# Swaps in a minibinder against an alphaproteobacterial SET domain methyltransferase

The target is a SET domain-containing protein-lysine N-methyltransferase from Alphaproteobacteria.

Target sequence: MLTVSTYVAPSAIEGLGVFAGEFIERGRLLWSLNPKFDIFIYPGEIEGFPPHMQDFIARYSYPHLEMPGVVIVDCDNGRFMNHILTPNTDFRIFDTGYALVDIAQGDEITCNYHEFDPAFAGYFPNAQAAVSESRLHAGGS

Starting binder: REYYFAANGKEFPLRTEFSLKELFRRRRILKQMHDILEEYDPEEVLELELEYDEETGEFYLIVETKSGTYTYKLKR

The predicted pose of the binder on its target:
């Protein structure tokens, strides 16, 4: 769960994003795993849910790196956090997230999905679409 | 939108309407795409397209190759 004040708004990166509702000093804890708001779904439980909820879990879950076959669904604004390769957060420790730099109120809070999902990192090692699109035009713009 | 999708020891151009956040949430789809591409000669593959049919809720992978275009229905 997010441990700082946030809001969801249109993002310059894509779609909706998570924005700082307060100033966040470099090194501050801004996310902490909490089973009351970050729901664990165990192996064998998924098949017992309605099909539309199985689809929801497939979309919005991420792996629990310490419990094989367990997936997590965040119930708070954290599920809207956008990816960038050079983010303002550090999620490399499984159960915590920290501000990597000072984050001003109104700044977008971003993470690197590669830090907590190795499968996704394997599929999209260079996950910057805008850079890739400009390279497809000879000479670029 | 255009990305590079890594499979079979190579990166392929992927055209899709999905954002990186939406693709992050589609790990079962991405795994199926990866497994399909493992069966191709990577030198034959030119471009990938991932489509979603809003009426049926189905995902399709389209593989454009030197010899033809192949379409796969993916399981959600």
């Amino acid at each position: 769960m997010l441990t700082v004040s946030t809001y969801v708004a249109p993002s310059a990166i894509e779609g909706l994003g998570v924005f700082a509702g307060e100033f966040i000093e470099r090194g501050r804890l801004l996310w902490s795993l909490n089973p009351k708001f970050d729901i664990f779904i165990y192996p064998g439980e998924i098949e017992g849910f309605p099909p539309h909820m199985q689809d929801f879990i497939a979309r919005y879950s991420y792996p629990h790196l310490e419990m094989p076959g367990v997936v997590i669904v965040d119930c708070d604004n954290g599920r809207f956090m956008n990816h960038i390769l050079t983010p303002n957060t550090d999620f490399r420790i499984f159960d915590t997230g920290y501000a990597l730099v000072d984050i001003a109120q109104g700044d977008e809070i971003t993470c690197n999905y590669h830090e907590f999902d190795p499968a996704f990192a394997g599929y999209f090692p260079n996950a910057q679409a805008a850079v890739s699109e400009s390279r497809l035009h000879a000479g670029g713009s | 939108r255009e990305y590079y999708f890594a499979a079979n020891g190579k990166e392929f151009p992927l055209r899709t309407e999905f954002s990186l956040k939406e693709l992050f949430r589609r790990r079962r789809i991405l795994k199926q795409m990866h497994d399909i591409l493992e069966e191709y000669d990577p030198e034959e593959v030119l471009e990938l397209e991932l489509e979603y049919d809003e009426e049926t809720g189905e995902f399709y992978l389209i593989v454009e190759t030197k010899s033809g275009t192949y379409t796969y229905k993916l399981k959600r």

Every structure and effect here comes from a computer's assessment of the interface, not from measurement.

## Round 1: Y4G

The binder's Tyr4, in the first strand, only grazes the target's Tyr123 and Phe124. The Y4G substitution is predicted to be about neutral for affinity, so the starting design remains the parent. Glycine grazes the same residues while a few contacts shift elsewhere, suggesting that the ring adds little to the interface.

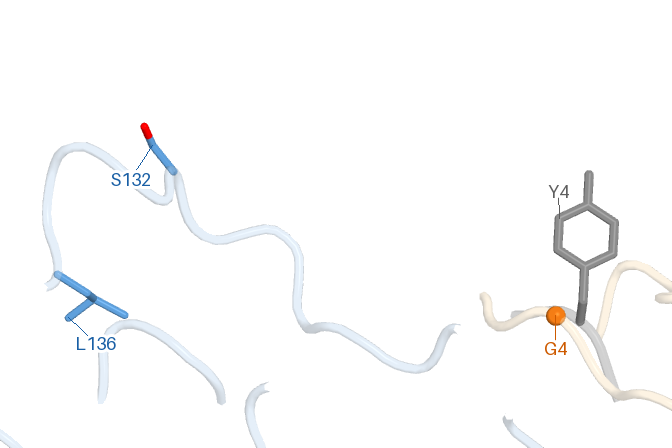
Y4G near target Ser132 and Leu136, with the old side chain in gray, the new one in orange and target residues in blue. Throughout, dashed lines are the polar contacts of just the one model drawn; the description keeps to bonds found in a majority of the models.

## Round 2: L23R

Leu23, in the binder's first helix, rests against the target's Phe124. If L23R is engineered in, the target is expected to find the binder a much looser partner. No reliable bound structure emerges. A long, charged side chain is probably a poor substitute for leucine against an aromatic ring.

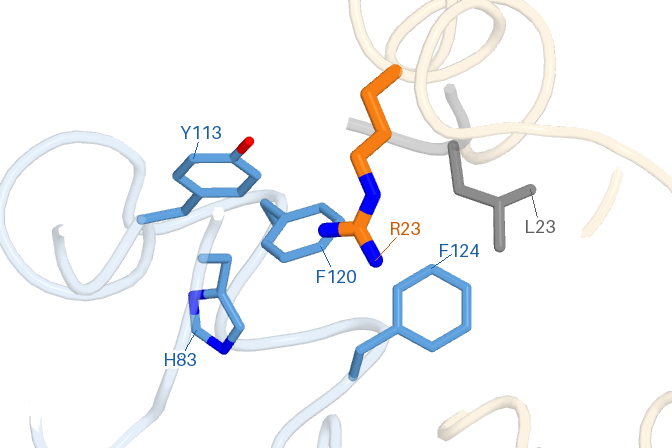
L23R overlaid on the earlier design's pose, with target His83, Tyr113, Phe120 and Phe124.

## Round 3: F24L

The binder's Phe24, also in the first helix, sits against target Tyr113, Phe116, Asp117 and Phe120. The F24L variant probably binds less strongly, going by the prediction, and its placement is uncertain. Leucine is still hydrophobic, but it likely lacks the reach and flat face that this aromatic pocket needs.

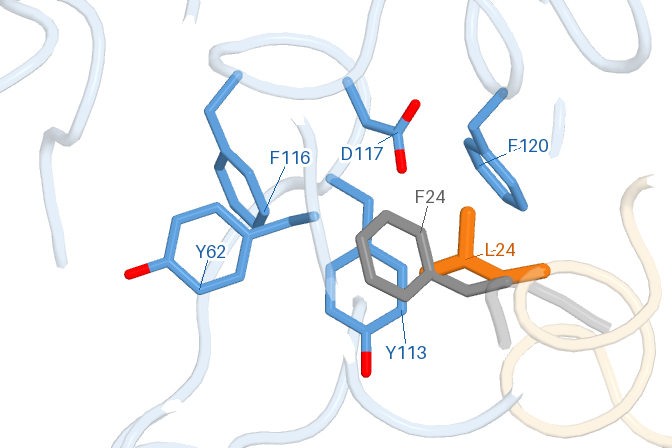
F24L with target Tyr62, Tyr113, Phe116, Asp117 and Phe120.

## Round 4: R26D

Arg26, in the loop between the binder's helices, lies against the target's Arg59, bringing two positive charges together. The R26D substitution reduces predicted affinity, and the model cannot settle on a complex. Aspartate could in principle turn repulsion into attraction, so charge pairing does not explain the result.

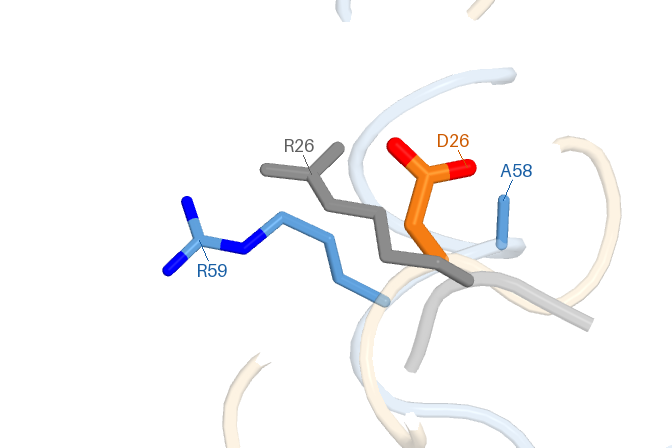
R26D with target Ala58 and Arg59.

## Round 5: R26N

This swap puts an uncharged amide in place of the binder's Arg26, next to target Arg59. With R26N, the target is expected to find an essentially unchanged partner, and the parent stays. Asn26 makes only glancing contact with Arg59. Neither the original packing nor the repulsion seems decisive, or perhaps their removal cancels out.

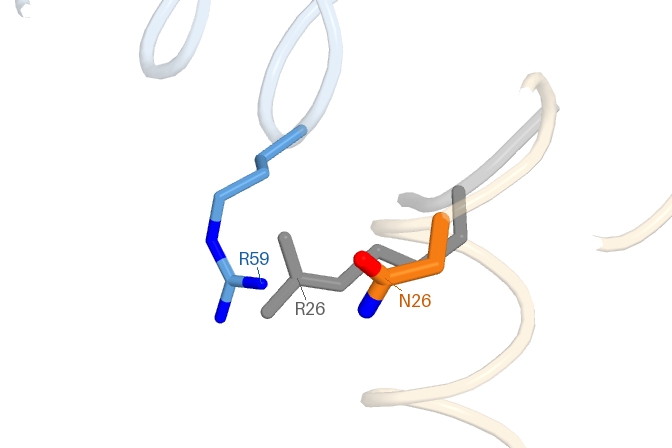
R26N with target Arg59.

## Round 6: R25V

Arg25 ends the binder's first helix, touching target Arg59 and Tyr60 and hydrogen bonding to the backbone of target Arg79. The R25V variant is predicted to bind less strongly and has no dependable pose. Valine is presumably too short for those contacts, and its side chain cannot donate a hydrogen bond.

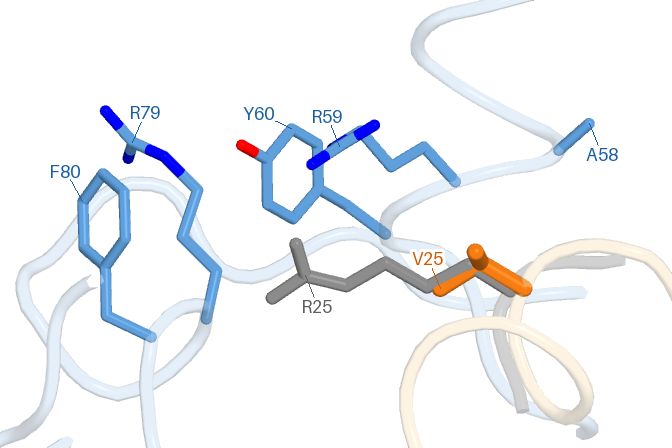
R25V with target Ala58, Arg59, Tyr60, Arg79 and Phe80.

## Round 7: L23V

Here the binder's Leu23, which contacts target Phe124, becomes a smaller hydrophobic residue. The L23V substitution lowers computed affinity, leaving the binding mode unresolved. Hydrophobicity alone appears insufficient: valine has less reach, and its branching next to the backbone suits a helix less well.

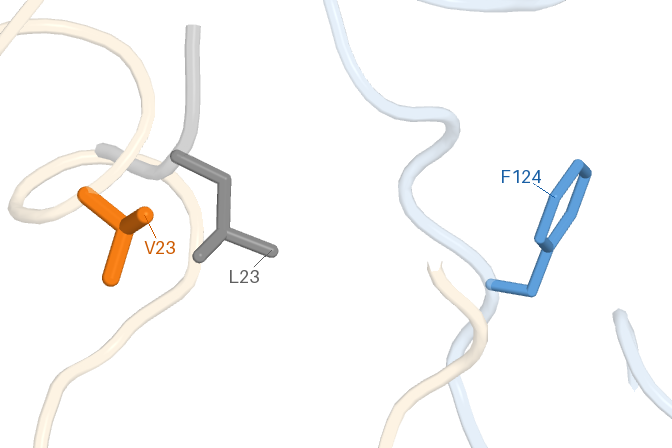
L23V with target Phe124.

## Round 8: K21I

Lys21, in the binder's first helix, lies against target Glu14 and Asn82. It hydrogen bonds to Asn82 and to the backbone of target Leu16 and Phe80, while its own backbone bonds to Glu14. If K21I is engineered in, the target is predicted to find a tighter partner, and this variant becomes the parent.

Ile21 gives up those hydrogen bonds but keeps the packing on Glu14 and Asn82 and adds target Tyr113. The binder's Leu20 also gains contact with target Phe124. Lysine's bonds may not have repaid the cost of taking its charge out of water, a cost isoleucine avoids.

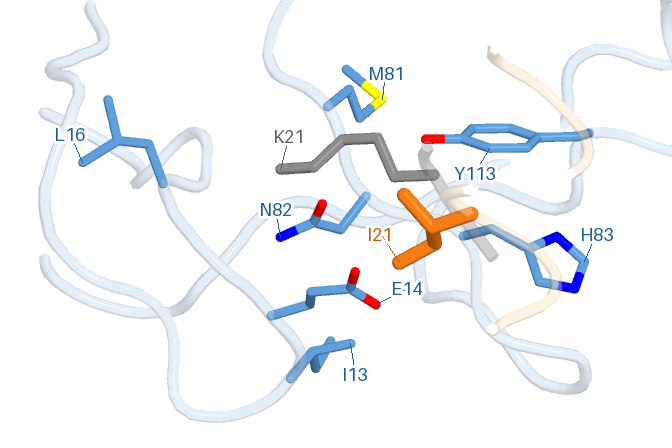
K21I with target Ile13, Glu14, Leu16, Asn82, His83 and Tyr113.

## Round 9: L30E

Leu30, in the binder's second helix, nestles against target Phe120, Tyr123 and Phe124. The L30E variant probably binds far less strongly than the K21I parent, according to the model, which finds no convincing pose. A carboxylate would likely lose water among these rings without gaining a compensating positive charge.

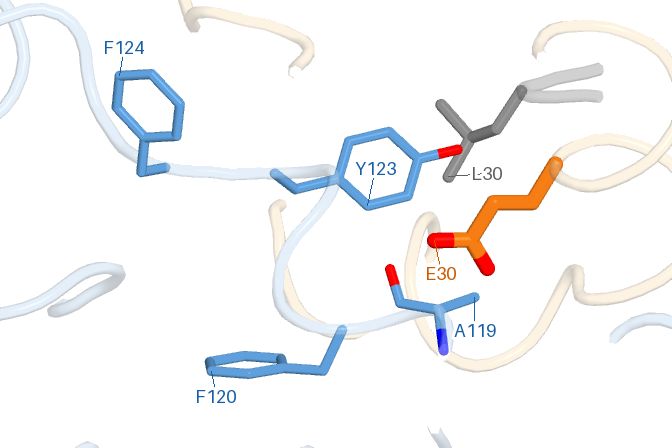
L30E with target Ala119, Phe120, Tyr123 and Phe124.

## Round 10: L23R

The binder's Leu23 still touches target Phe124, and arginine is now tried in the K21I background. The L23R substitution sharply reduces predicted affinity, again without a trustworthy complex. Seeing this in both backgrounds supports a local mismatch between arginine and the aromatic surface.

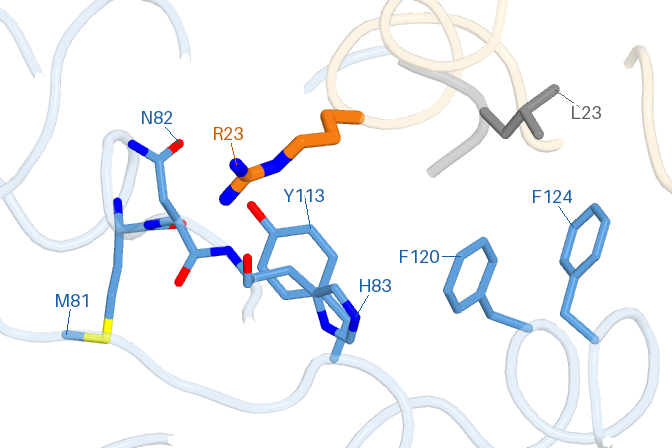
L23R overlaid on the earlier design's pose, with target Asn82, His83, Tyr113, Phe120 and Phe124.

## Round 11: F24V

Valine replaces the binder's Phe24, the ring contacting target Tyr113, Phe116, Asp117 and Phe120. With F24V, the target is expected to find a far looser partner, and the docking is uncertain. The drop is larger than with leucine, though from a different parent, which fits the idea that smaller side chains leave this pocket underfilled.

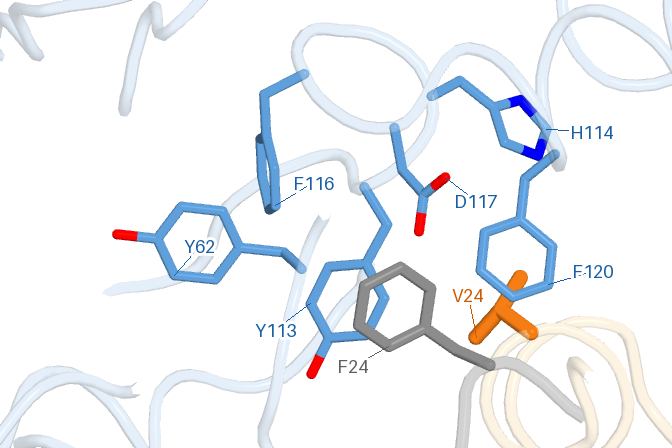
F24V with target Tyr62, Tyr113, Phe116, Asp117 and Phe120.

## Round 12: F24Y

This swap adds a hydroxyl to the binder's Phe24, whose neighbors are target Tyr113, Phe116, Asp117 and Phe120. The F24Y variant is predicted to bind more strongly, making K21I/F24Y the parent.

Tyr24 loses contact with Phe116, keeps the other neighbors and forms a hydrogen bond to Asp117. The likely advantage is that tyrosine preserves the aromatic packing while giving the nearby carboxylate a polar partner.

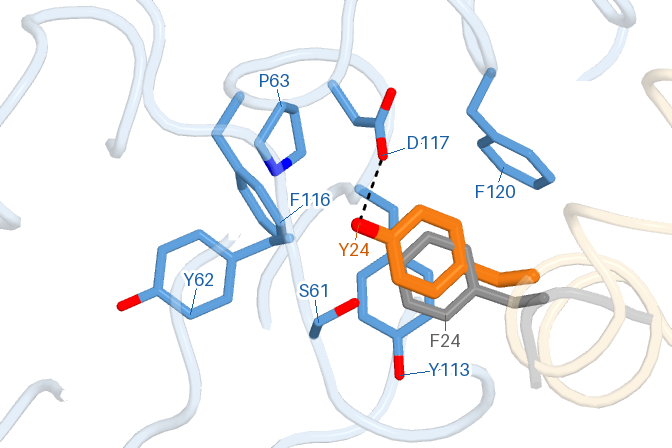
F24Y with target Tyr62, Tyr113, Phe116, Asp117 and Phe120.

## Round 13: L20I

Leu20, at the start of the binder's first helix, touches target His83, Phe120, Phe124 and Ala127. The L20I substitution weakens predicted affinity. Ile20 retains the phenylalanines and Ala127 but loses His83. The two side chains are the same size, so moving the branch toward the backbone probably spoils the fit.

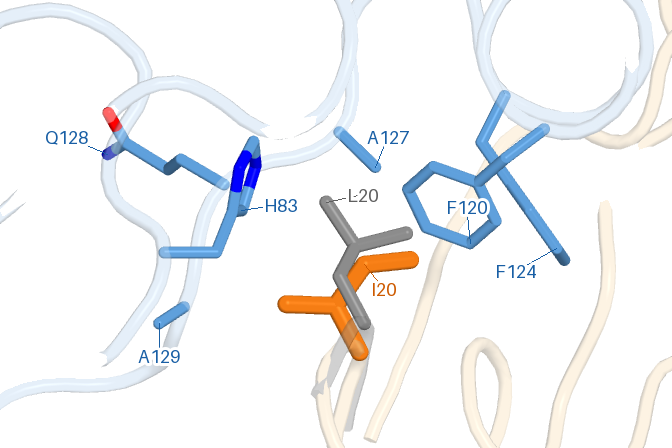
L20I with target His83, Phe120, Phe124 and Ala127.

## Round 14: L23M

Methionine takes the place of the binder's Leu23 against target Phe124. If L23M is engineered in, the target is predicted to find a much looser partner.

Met23 still touches Phe124, but other contacts disappear: binder Ile21 with target His83, binder Glu22 with target Glu14, and the hydrogen bond from binder Arg27 to the backbone of target Ala58. Together with the arginine and valine results, this suggests that leucine's particular shape helps seat the helix.

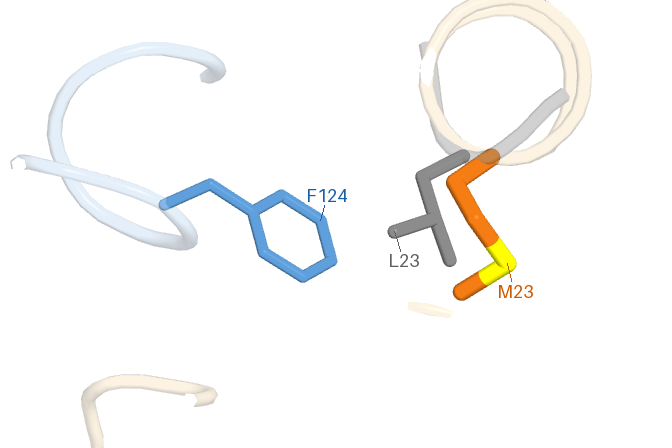
L23M with target Phe124.

## Round 15: L30E

The binder's Leu30, against target Phe120, Tyr123 and Phe124, is changed to glutamate in the K21I/F24Y parent. The L30E variant is computed to bind less strongly, a milder loss than in round 9. This time there is a pose, in which Glu30 touches Tyr123 and Phe124 but not Phe120. Both results point to a patch that prefers a nonpolar side chain.

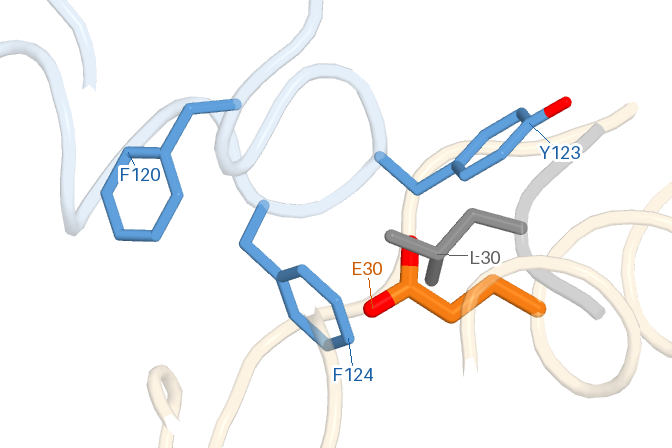
L30E with target Phe120, Tyr123 and Phe124.

## Round 16: K31E

Lys31, in the binder's second helix, only brushes target Tyr123. The K31E substitution greatly reduces predicted affinity. Glu31 brushes Tyr123 just as lightly, while binder Glu11, Ile21 and Glu22 lose contact with target Pro125, His83 and Glu14, respectively. The local contacts do not explain so large an effect, though the charge reversal might shift the binder as a whole.

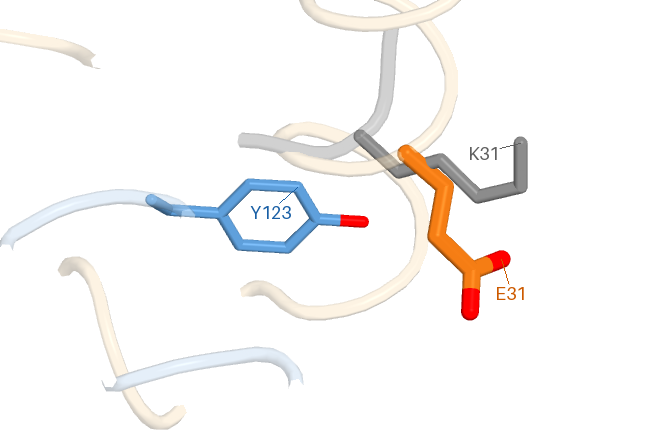
K31E with target Tyr123.

## Round 17: R26K

The binder's Arg26 remains close to the like-charged target Arg59, and lysine keeps that charge. With R26K, the target is expected to find a far looser partner, and no credible pose appears. Asparagine was tolerated here in the starting design, whereas aspartate and now lysine are not. The contacts offer no simple explanation for that pattern.

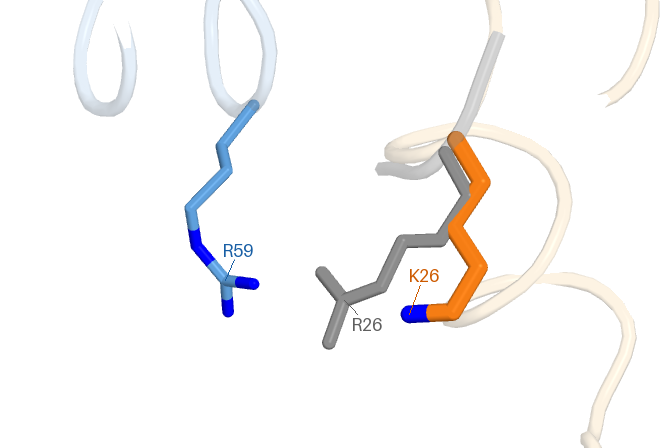
R26K overlaid on the earlier design's pose, with target Arg59.

## Round 18: L20M

Methionine replaces the binder's Leu20 among target His83, Phe120, Phe124 and Ala127. The L20M variant is predicted to bind more strongly and becomes the parent. Met20 gives up Ala127 but keeps both phenylalanines and, unlike isoleucine, His83. Its flexible, unbranched chain may fit between these rings more comfortably.

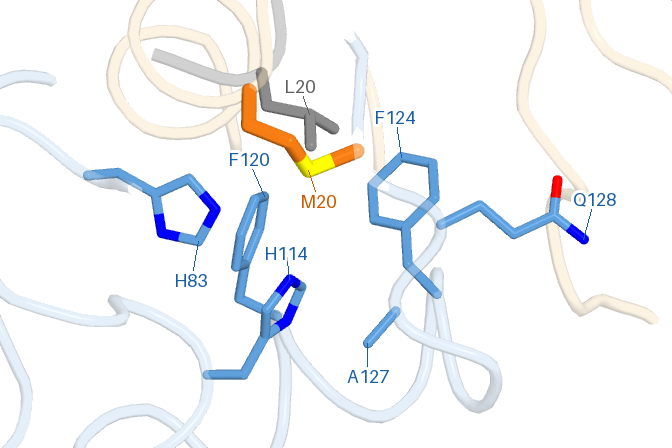
L20M with target His83, His114, Phe120, Phe124 and Ala127.

## The resulting design

The best design is L20M/K21I/F24Y. It is predicted to bind far more strongly than the starting binder, and its interface is modelled with confidence.

Final binder: REYYFAANGKEFPLRTEFSMIELYRRRRILKQMHDILEEYDPEEVLELELEYDEETGEFYLIVETKSGTYTYKLKR

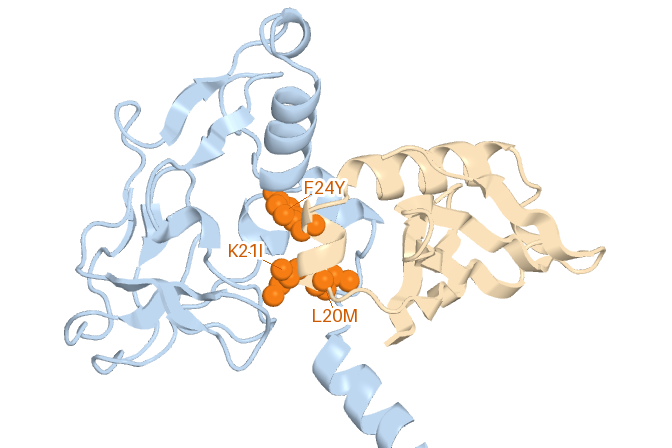
The final complex, with the target in pale blue, the binder in pale orange and the L20M/K21I/F24Y side chains as orange spheres.

## What this target wants from a binder

The predictions favor closely fitted hydrophobic side chains against the target's Tyr113, Phe120, Tyr123 and Phe124, supplied mainly by the binder's helices. Binder position 20 does best with a flexible methionine that also reaches target His83, and position 21 prefers isoleucine to lysine. Position 24 favors an aromatic ring, especially a tyrosine that can hydrogen bond to target Asp117. Leucine is the best residue tried at both 23 and 30.

Polar contacts surround this core in the final model. Binder Arg27 and Arg28 form salt bridges with target Asp117 and Asp55, respectively, and binder Ser19 and Glu11 hydrogen bond to target Glu14 and Asn126. On the binder's first strand, Tyr3 and Phe5 cover target Phe124, and Ala6 makes a backbone hydrogen bond with target Tyr123. None of these binder positions is swapped, so their importance is inferred from the structure alone.

The predictions argue against charges at binder positions 23 and 30, smaller aliphatic residues at 24, isoleucine at 20, and even valine or methionine at 23. They also favor keeping Arg25 and Lys31, and arginine or asparagine at 26. Light contact is no guarantee that a position is free to change: the binder's Tyr4 can become glycine with little predicted effect, while reversing the charge of Lys31 carries a large predicted cost.